Substitutions in a minibinder against a HigA family antitoxin

The target is a HigA family addiction module antitoxin from Propionibacteriaceae.

Target sequence: MTTLGATVAAPIHPGEILMEELLIPLGISQRRLSVATGLSLQEISELVHCKCRITSDLAHRLAAYFGTSDQFWFDLQDSYDLESAEAACLC

Starting minibinder: QKKEEERKRRRRRAKERIMERLLNDLARNAEQQFREFVEVAASGGGPAEVVEVYLEKLLVRLKLILIIILYFWKILLQ

Predicted starting complex, target first:
Amino acid sequence: MTTLGATVAAPIHPGEILMEELLIPLGISQRRLSVATGLSLQEISELVHCKCRITSDLAHRLAAYFGTSDQFWFDLQDSYDLESAEAACLC
Amino acid sequence: QKKEEERKRRRRRAKERIMERLLNDLARNAEQQFREFVEVAASGGGPAEVVEVYLEKLLVRLKLILIIILYFWKILLQ
């Protein structure tokens, strides 16, 4: 029975949300974001390429810039972690 | 190919839920952000550079809210 495994949504990394749903639609470059948040270009690049996790520092700085809560970013990471673990178990 | 289409639909729905949460979060914070802007302006505006930075952030957030509202409105009109 391929019960819950077949219904699991593909994991969405917080970096995908940042790049595809925030930076691109708003026309904000990674450099502009770096200046505005104080995050280095390397940190931003790693995040948008889904190479790092949301840390407290990332969550706070992104929340302050975009007007979200810190929890929005933590929840994105938690959901990604949960769905990624579930996909690995189904393999 | 039907598995791939099902996966795409579920991923799209998951993204829609994320965008809904983002919109709700932004809307909840918008009143406070507006009050903060008014307080800065009422106190003499402070340095012009501080007001411009605050206005820039407010405009970015309002543009984002509009983008998300129009996204969901387009879905409703389908």

Every structure and binding outcome here is a computed prediction, and none is a measurement.

1. Should the binder carry R21->L and K63->L, its predicted affinity will fall. R21, in the binder's first helix, forms a salt bridge with target D75, whereas leucine finds no lasting partner. In the second helix, position 63 goes from packing against target L26 to grazing it. Either change could be responsible, and the starting design remains the running best.

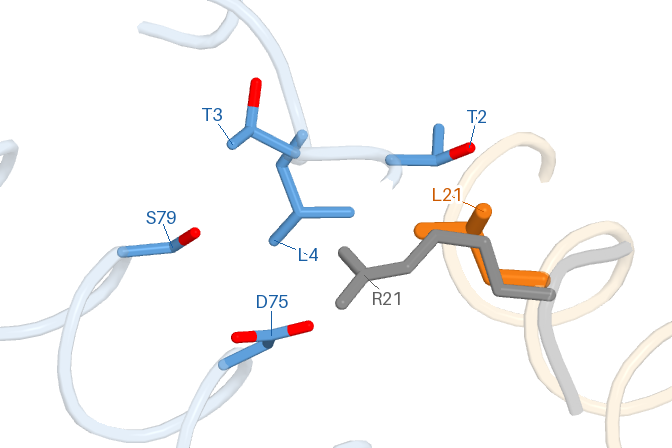
R21->L near target D75 and S79, with the old side chain in gray, the new one in orange and target residues in blue. In every panel, a dashed line is a polar contact in that particular model; the text goes by what most predictions agree on, which may be fewer bonds.

2. The R10->N, L64->M variant, set against the running best, is a weaker binder in the model. Binder position 10 loosens its contact with target A9. M64 keeps the leucine's contacts with target L22 and L26 and adds F66, but binder R61 loses both F66 and a hydrogen bond to the target's A64 backbone. The longer methionine may simply displace a neighbor.

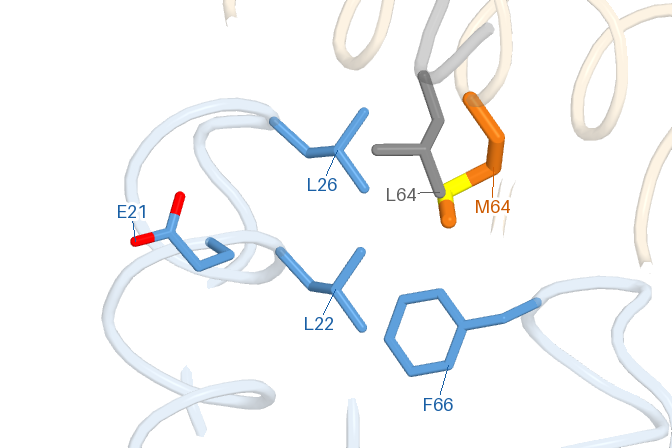
L64->M among target L22, L26 and F66.

3. According to the prediction, the variant with I18->G, L22->P, D25->E and L64->V binds far worse than the running best. No reliable bound structure emerges, so only the old contacts offer clues. Binder I18 packs against target I12, I17, F72 and L76, binder L22 against F72, and binder D25 hydrogen-bonds to S69. Glycine removes a side chain and proline disrupts helices, so the first helix plausibly loses both grip and shape.

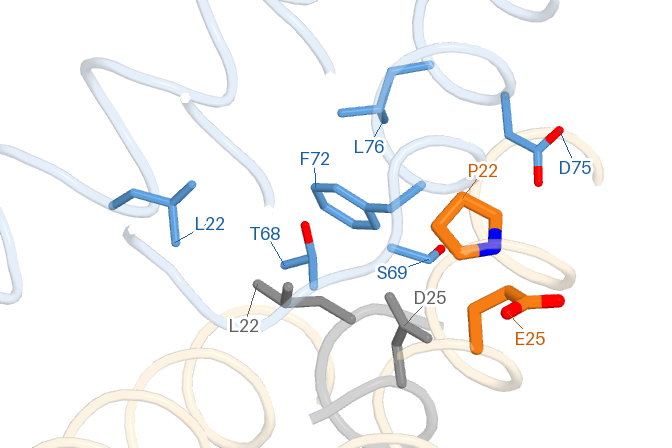
D25->E and L22->P near target T68, S69 and F72.

4. Honestly, the E56->D, I67->H mutant looks like an improvement in predicted binding. D56 preserves the salt bridge to target R32. Binder I67 lies against target P25 and L26; histidine keeps P25, gives up L26 and hydrogen-bonds to target E21. A ring that can both pack and donate a hydrogen bond probably suits this partly acidic spot, though neither substitution is tested alone. Both enter the running best.

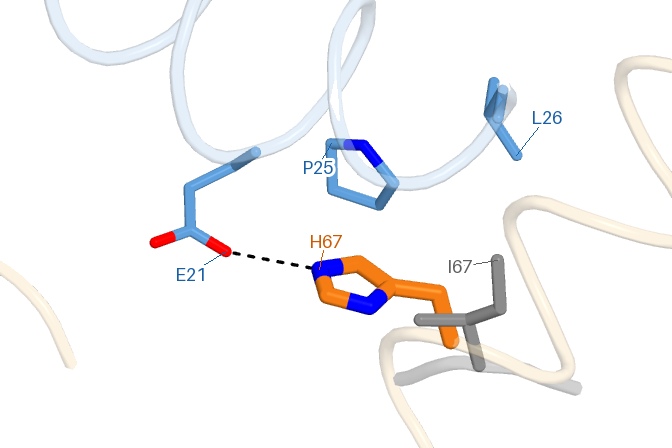
I67->H beside target E21, P25 and L26.

5. Combining A14->V, V60->L, R61->Q and L76->A improves predicted binding. Binder L60 trades target I28 and F66 for L26 while keeping Y65. Q61 gives up arginine's backbone hydrogen bonds, V14 makes only light contacts, and A76 stays off the interface. Meanwhile, binder R10 gains salt bridges to target E83 and E86, and binder K15 reaches target I17. Those indirect gains may explain the result, and all four substitutions carry forward.

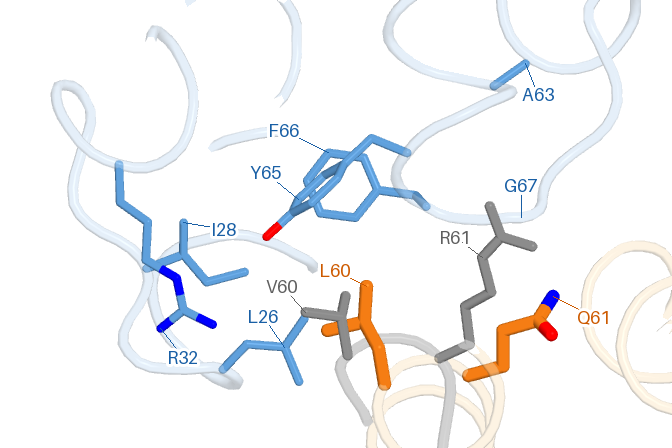
V60->L and R61->Q near target L26, Y65, F66 and G67.

6. The variant with R7->K, M19->A, R21->L and L60->F is one to drop, with far worse predicted binding. Binder K7 loses arginine's faint contacts, A19 hardly reaches target E21, L21 loses target D75, and F60 keeps target Y65 but not L26. The binder also shifts, breaking its R10 salt bridges and the packing of its R11 on target I12. The damage is too widespread to pin on one substitution.

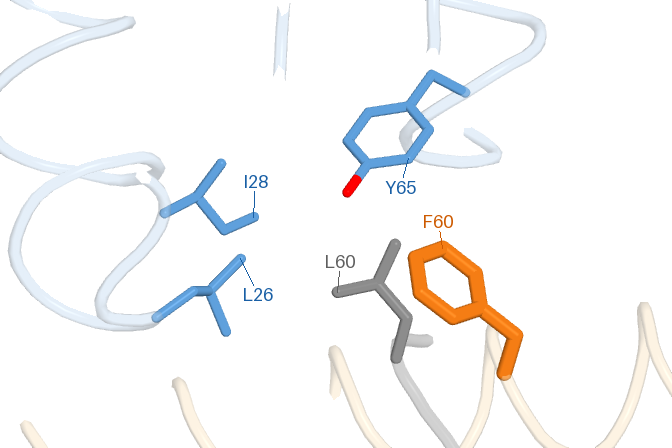
L60->F near target L26, I28 and Y65.

7. Should the binder carry R10->Y, I18->V, R21->Y and K57->H, its affinity is expected to fall. The new tyrosines hydrogen-bond to target E83 and D75, respectively, but cannot form the arginines' salt bridges. Binder V18, a carbon shorter than isoleucine, no longer reaches target I12, while H57 stays peripheral. Lost charge pairing at position 10 and thinner packing at 18 are both plausible costs.

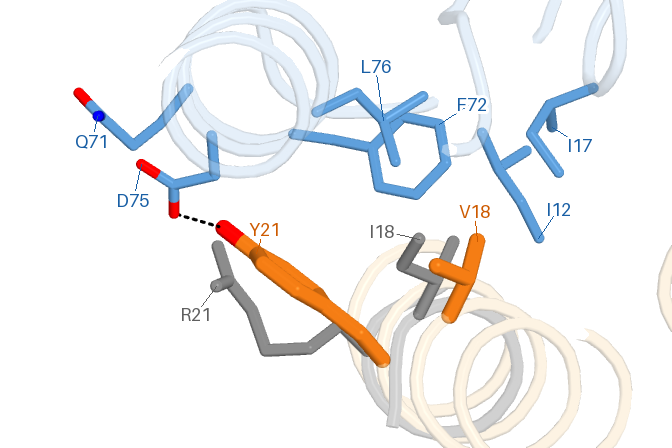
I18->V and R21->Y near target I12, I17, F72, D75 and L76.

8. The L22->F, L26->M variant, set against the running best, is predicted to be a much weaker binder. Where leucine packs only against target F72, binder F22 also meets target L22, F66 and T68. Binder M26 merely skims the G67 region. The binder moves and its R10 salt bridges break, which suggests the ring fits only by pushing the helix out of place.

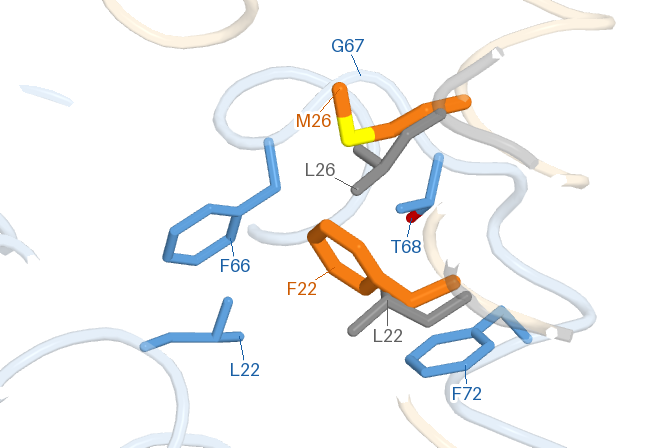
L22->F and L26->M near target L22, F66, G67, T68 and F72.

9. According to the prediction, the variant with K15->R, A27->E, A48->P and L62->F binds about as well as the running best. Binder R15 adds salt bridges to target E16 and E20 but loses packing against I17 and E21, perhaps an even trade. The other three positions sit away from the target before and after. Nothing carries forward.

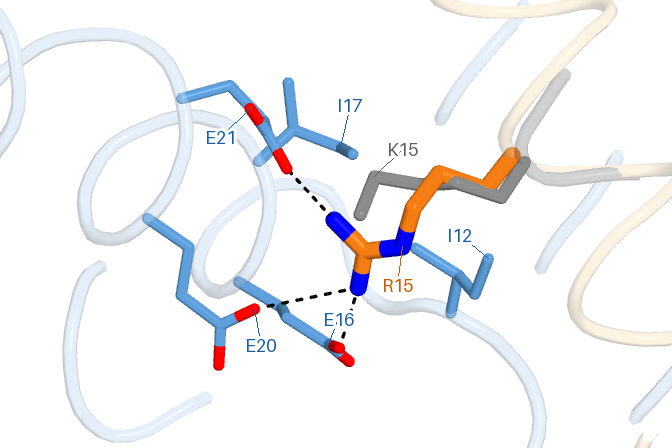
K15->R among target I12, E16, I17, E20 and E21.

10. Honestly, the mutant with R21->Q, P47->S, K57->I and Q61->R looks like a wash in the model. Binder Q21 exchanges the salt bridge with target D75 for packing on F72, and R61 recovers its hydrogen bonds to the target's A64 and Y65 backbone. Binder S47, in the loop, and I57 make no lasting contact. Either the changes cancel or these polar contacts matter little, and the running best stands.

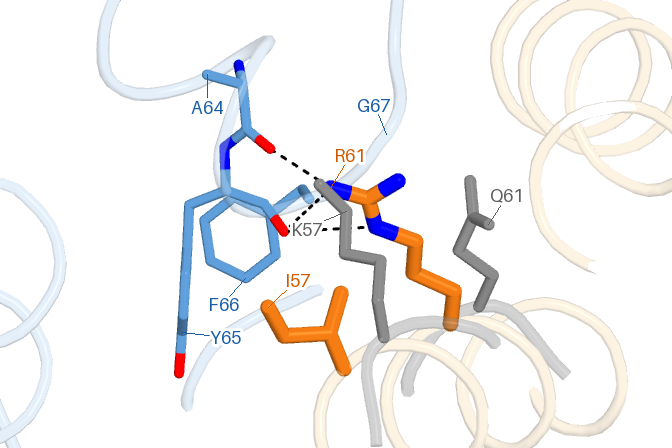
Q61->R and K57->I near target A64, Y65, F66 and G67.

11. Combining R7->Y, L22->F, N29->Y and K63->F greatly weakens predicted binding. Binder Y7 picks up target A10 and F63 keeps target L26, but Y29 loses asparagine's hydrogen bond to the target's G67 backbone. As in step 8, binder F22 spreads across several target residues, the binder shifts, and its R10 salt bridges go. The repeat casts suspicion on phenylalanine here without isolating it.

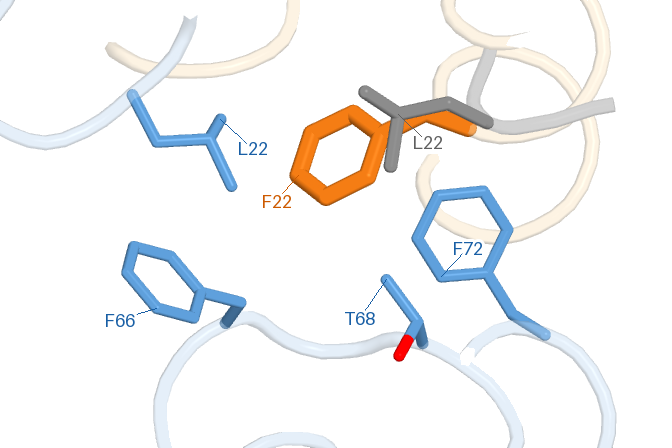
L22->F among target L22, F66, T68 and F72.

12. The variant with R21->Q, L26->A, V53->I and K63->A is a keeper, predicted to bind better. Binder Q21 again swaps target D75 for F72. The alanines at binder positions 26 and 63 retreat from target G67 and L26, respectively, and I53 has no target contact. These contacts do not explain the gain, although alanine may help stabilize the helices. All four join the running best.

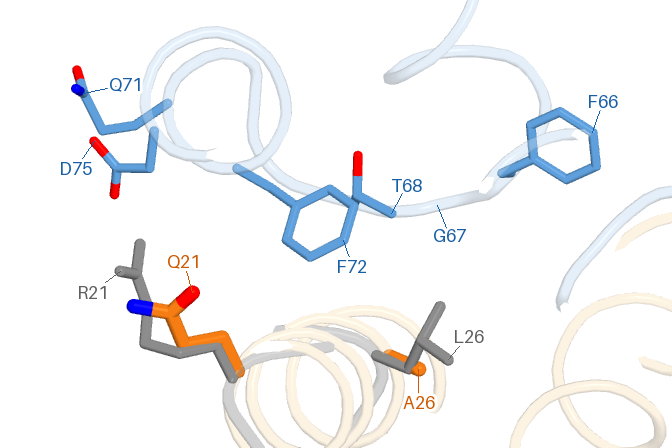
R21->Q and L26->A near target G67, F72 and D75.

13. Should the binder carry R11->A and L22->I, its predicted affinity will fall sharply. Binder R11 packs on target I12, hydrogen-bonds to the A10 backbone and pairs with E16; alanine retains only a faint touch of I12. Binder I22 still meets target F72, but nearby D25 loses a hydrogen bond to target S69. Both the shortened side chain and isoleucine's branching close to the backbone could contribute.

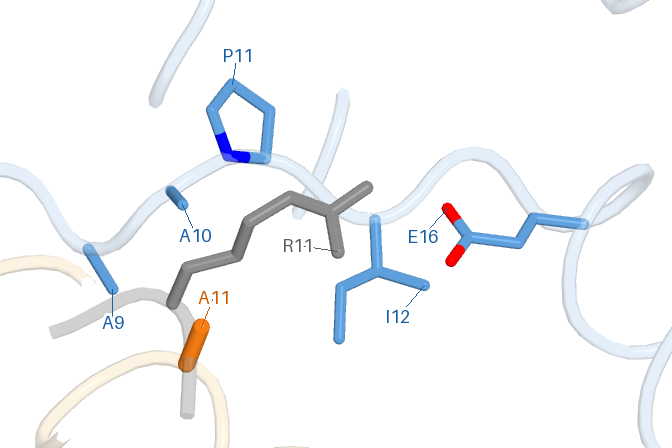
R11->A near target A10, I12 and E16.

14. The variant with R11->I, L60->I, A63->V and L64->A, set against the running best, is a far weaker binder in the model. It yields no dependable pose, so its new contacts are unknown. The substitutions disturb binder R11's hold on target A10, I12 and E16, binder L60's packing on Y65, and binder L64's packing on target L22 and L26. Weakening both helices' footholds at once is probably too much.

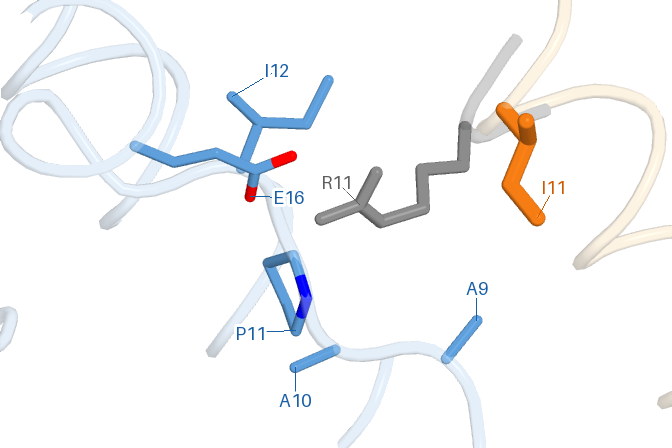
R11->I, laid onto the earlier design's pose, near target A10, I12 and E16.

15. According to the prediction, the variant with V14->R, K15->F, D25->L and L64->V binds far worse than the running best. Binder R14 gains a salt bridge to target E83 just as binder R10 loses it. F15 keeps lysine's packing but cannot pair with target E21. Binder L25 reaches target F72 but forfeits the hydrogen bonds to S69, and V64 pulls back from target L22 and L26. The added contacts apparently cannot offset these losses.

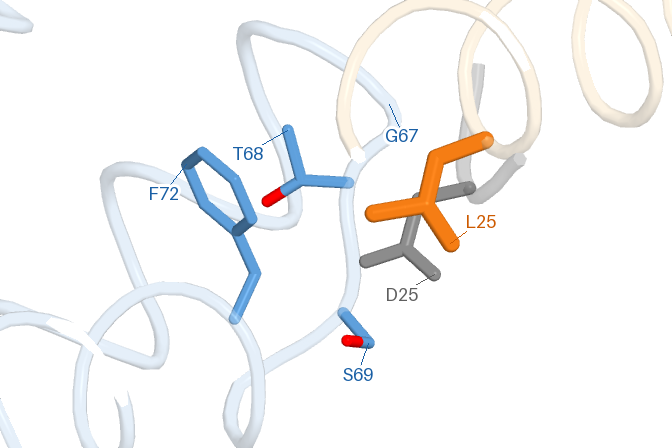
D25->L near target T68, S69 and F72.

16. Honestly, the mutant with R11->K, Q21->H, Q61->A and A63->S looks about even with the running best in predicted binding. Binder K11 keeps target I12 but loses the A10 hydrogen bond and E16 salt bridge, suggesting that reaching I12 matters more than either. H21 still packs on target F72, A61 drops a hydrogen bond to the target's F66 backbone, and S63 still grazes target L26. None is retained.

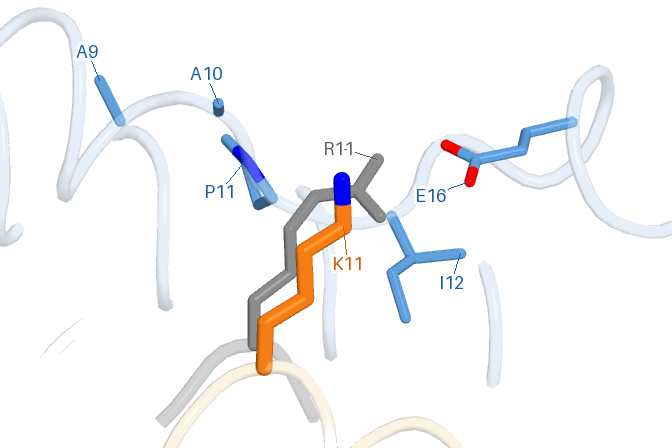
R11->K near target A10, I12 and E16.

17. Pairing D25->Q with L60->A weakens predicted binding. Binder Q25 keeps target T68 and the hydrogen bond to the S69 backbone, but loses the one to its side chain. A60 no longer reaches target Y65, and binder L64 lets go of target L26. Binder N29 regains a hydrogen bond to the target's G67 backbone, apparently too little compensation.

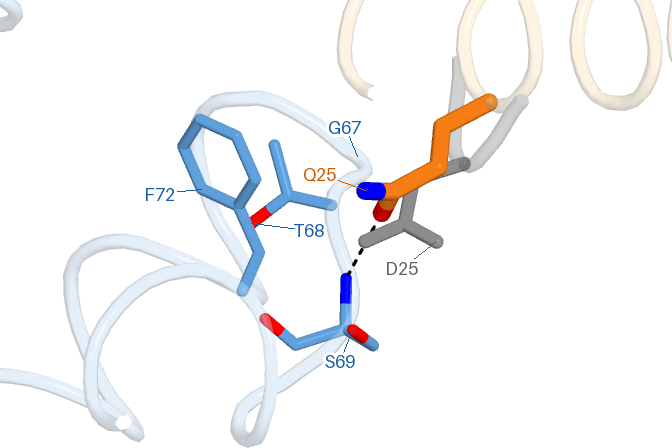
D25->Q near target G67, T68, S69 and F72.

The best design overall comes from step 12 and includes the substitutions from steps 4 and 5. It is predicted to bind far better than the start, with a confidently modelled interface.

Final sequence: QKKEEERKRRRRRVKERIMEQLLNDAARNAEQQFREFVEVAASGGGPAEVVEIYLDKLLLQLALILHIILYFWKIALQ

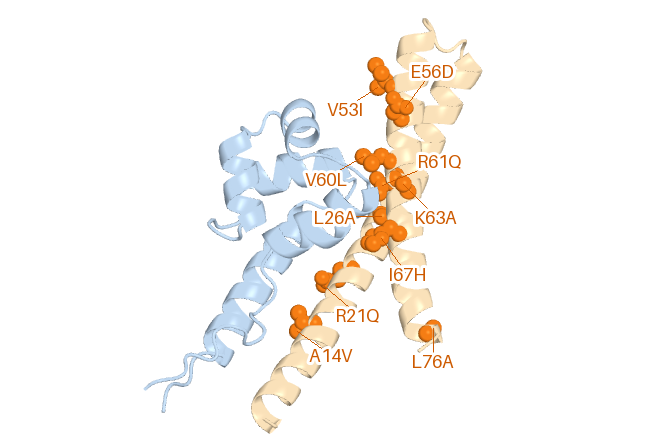
The final complex, with the target in pale blue, the binder in pale orange and side chains that differ from the start as orange spheres.

So what does this target want? Every step changes several residues, so the preferences are inferences. On the binder's first helix, the predictions favor arginine at 10 facing target E83 and E86, and long, positive side chains at 11 and 15 that reach target I12 beside acidic E16 and E21. They favor isoleucine at 18 and leucine at 22 against the hydrophobic surface around target F72, and aspartate at 25 to hydrogen-bond with target S69. Glutamine or histidine serves at binder position 21, where the salt bridge to target D75 appears dispensable.

On the second helix, the predictions favor leucine at 60 against target Y65, leucine at 64 against target L22 and L26, and histidine at 67 beside target E21 and P25. Binder positions 26, 61 and 63 can be small. They disfavor shrinking binder residues 18, 60 or 64, removing the charge at 10, 11, 15 or 25, and putting glycine or proline in the binding helix. Phenylalanine at binder position 22 is also best avoided, since its extra contacts come with a displaced binder and much weaker predicted binding.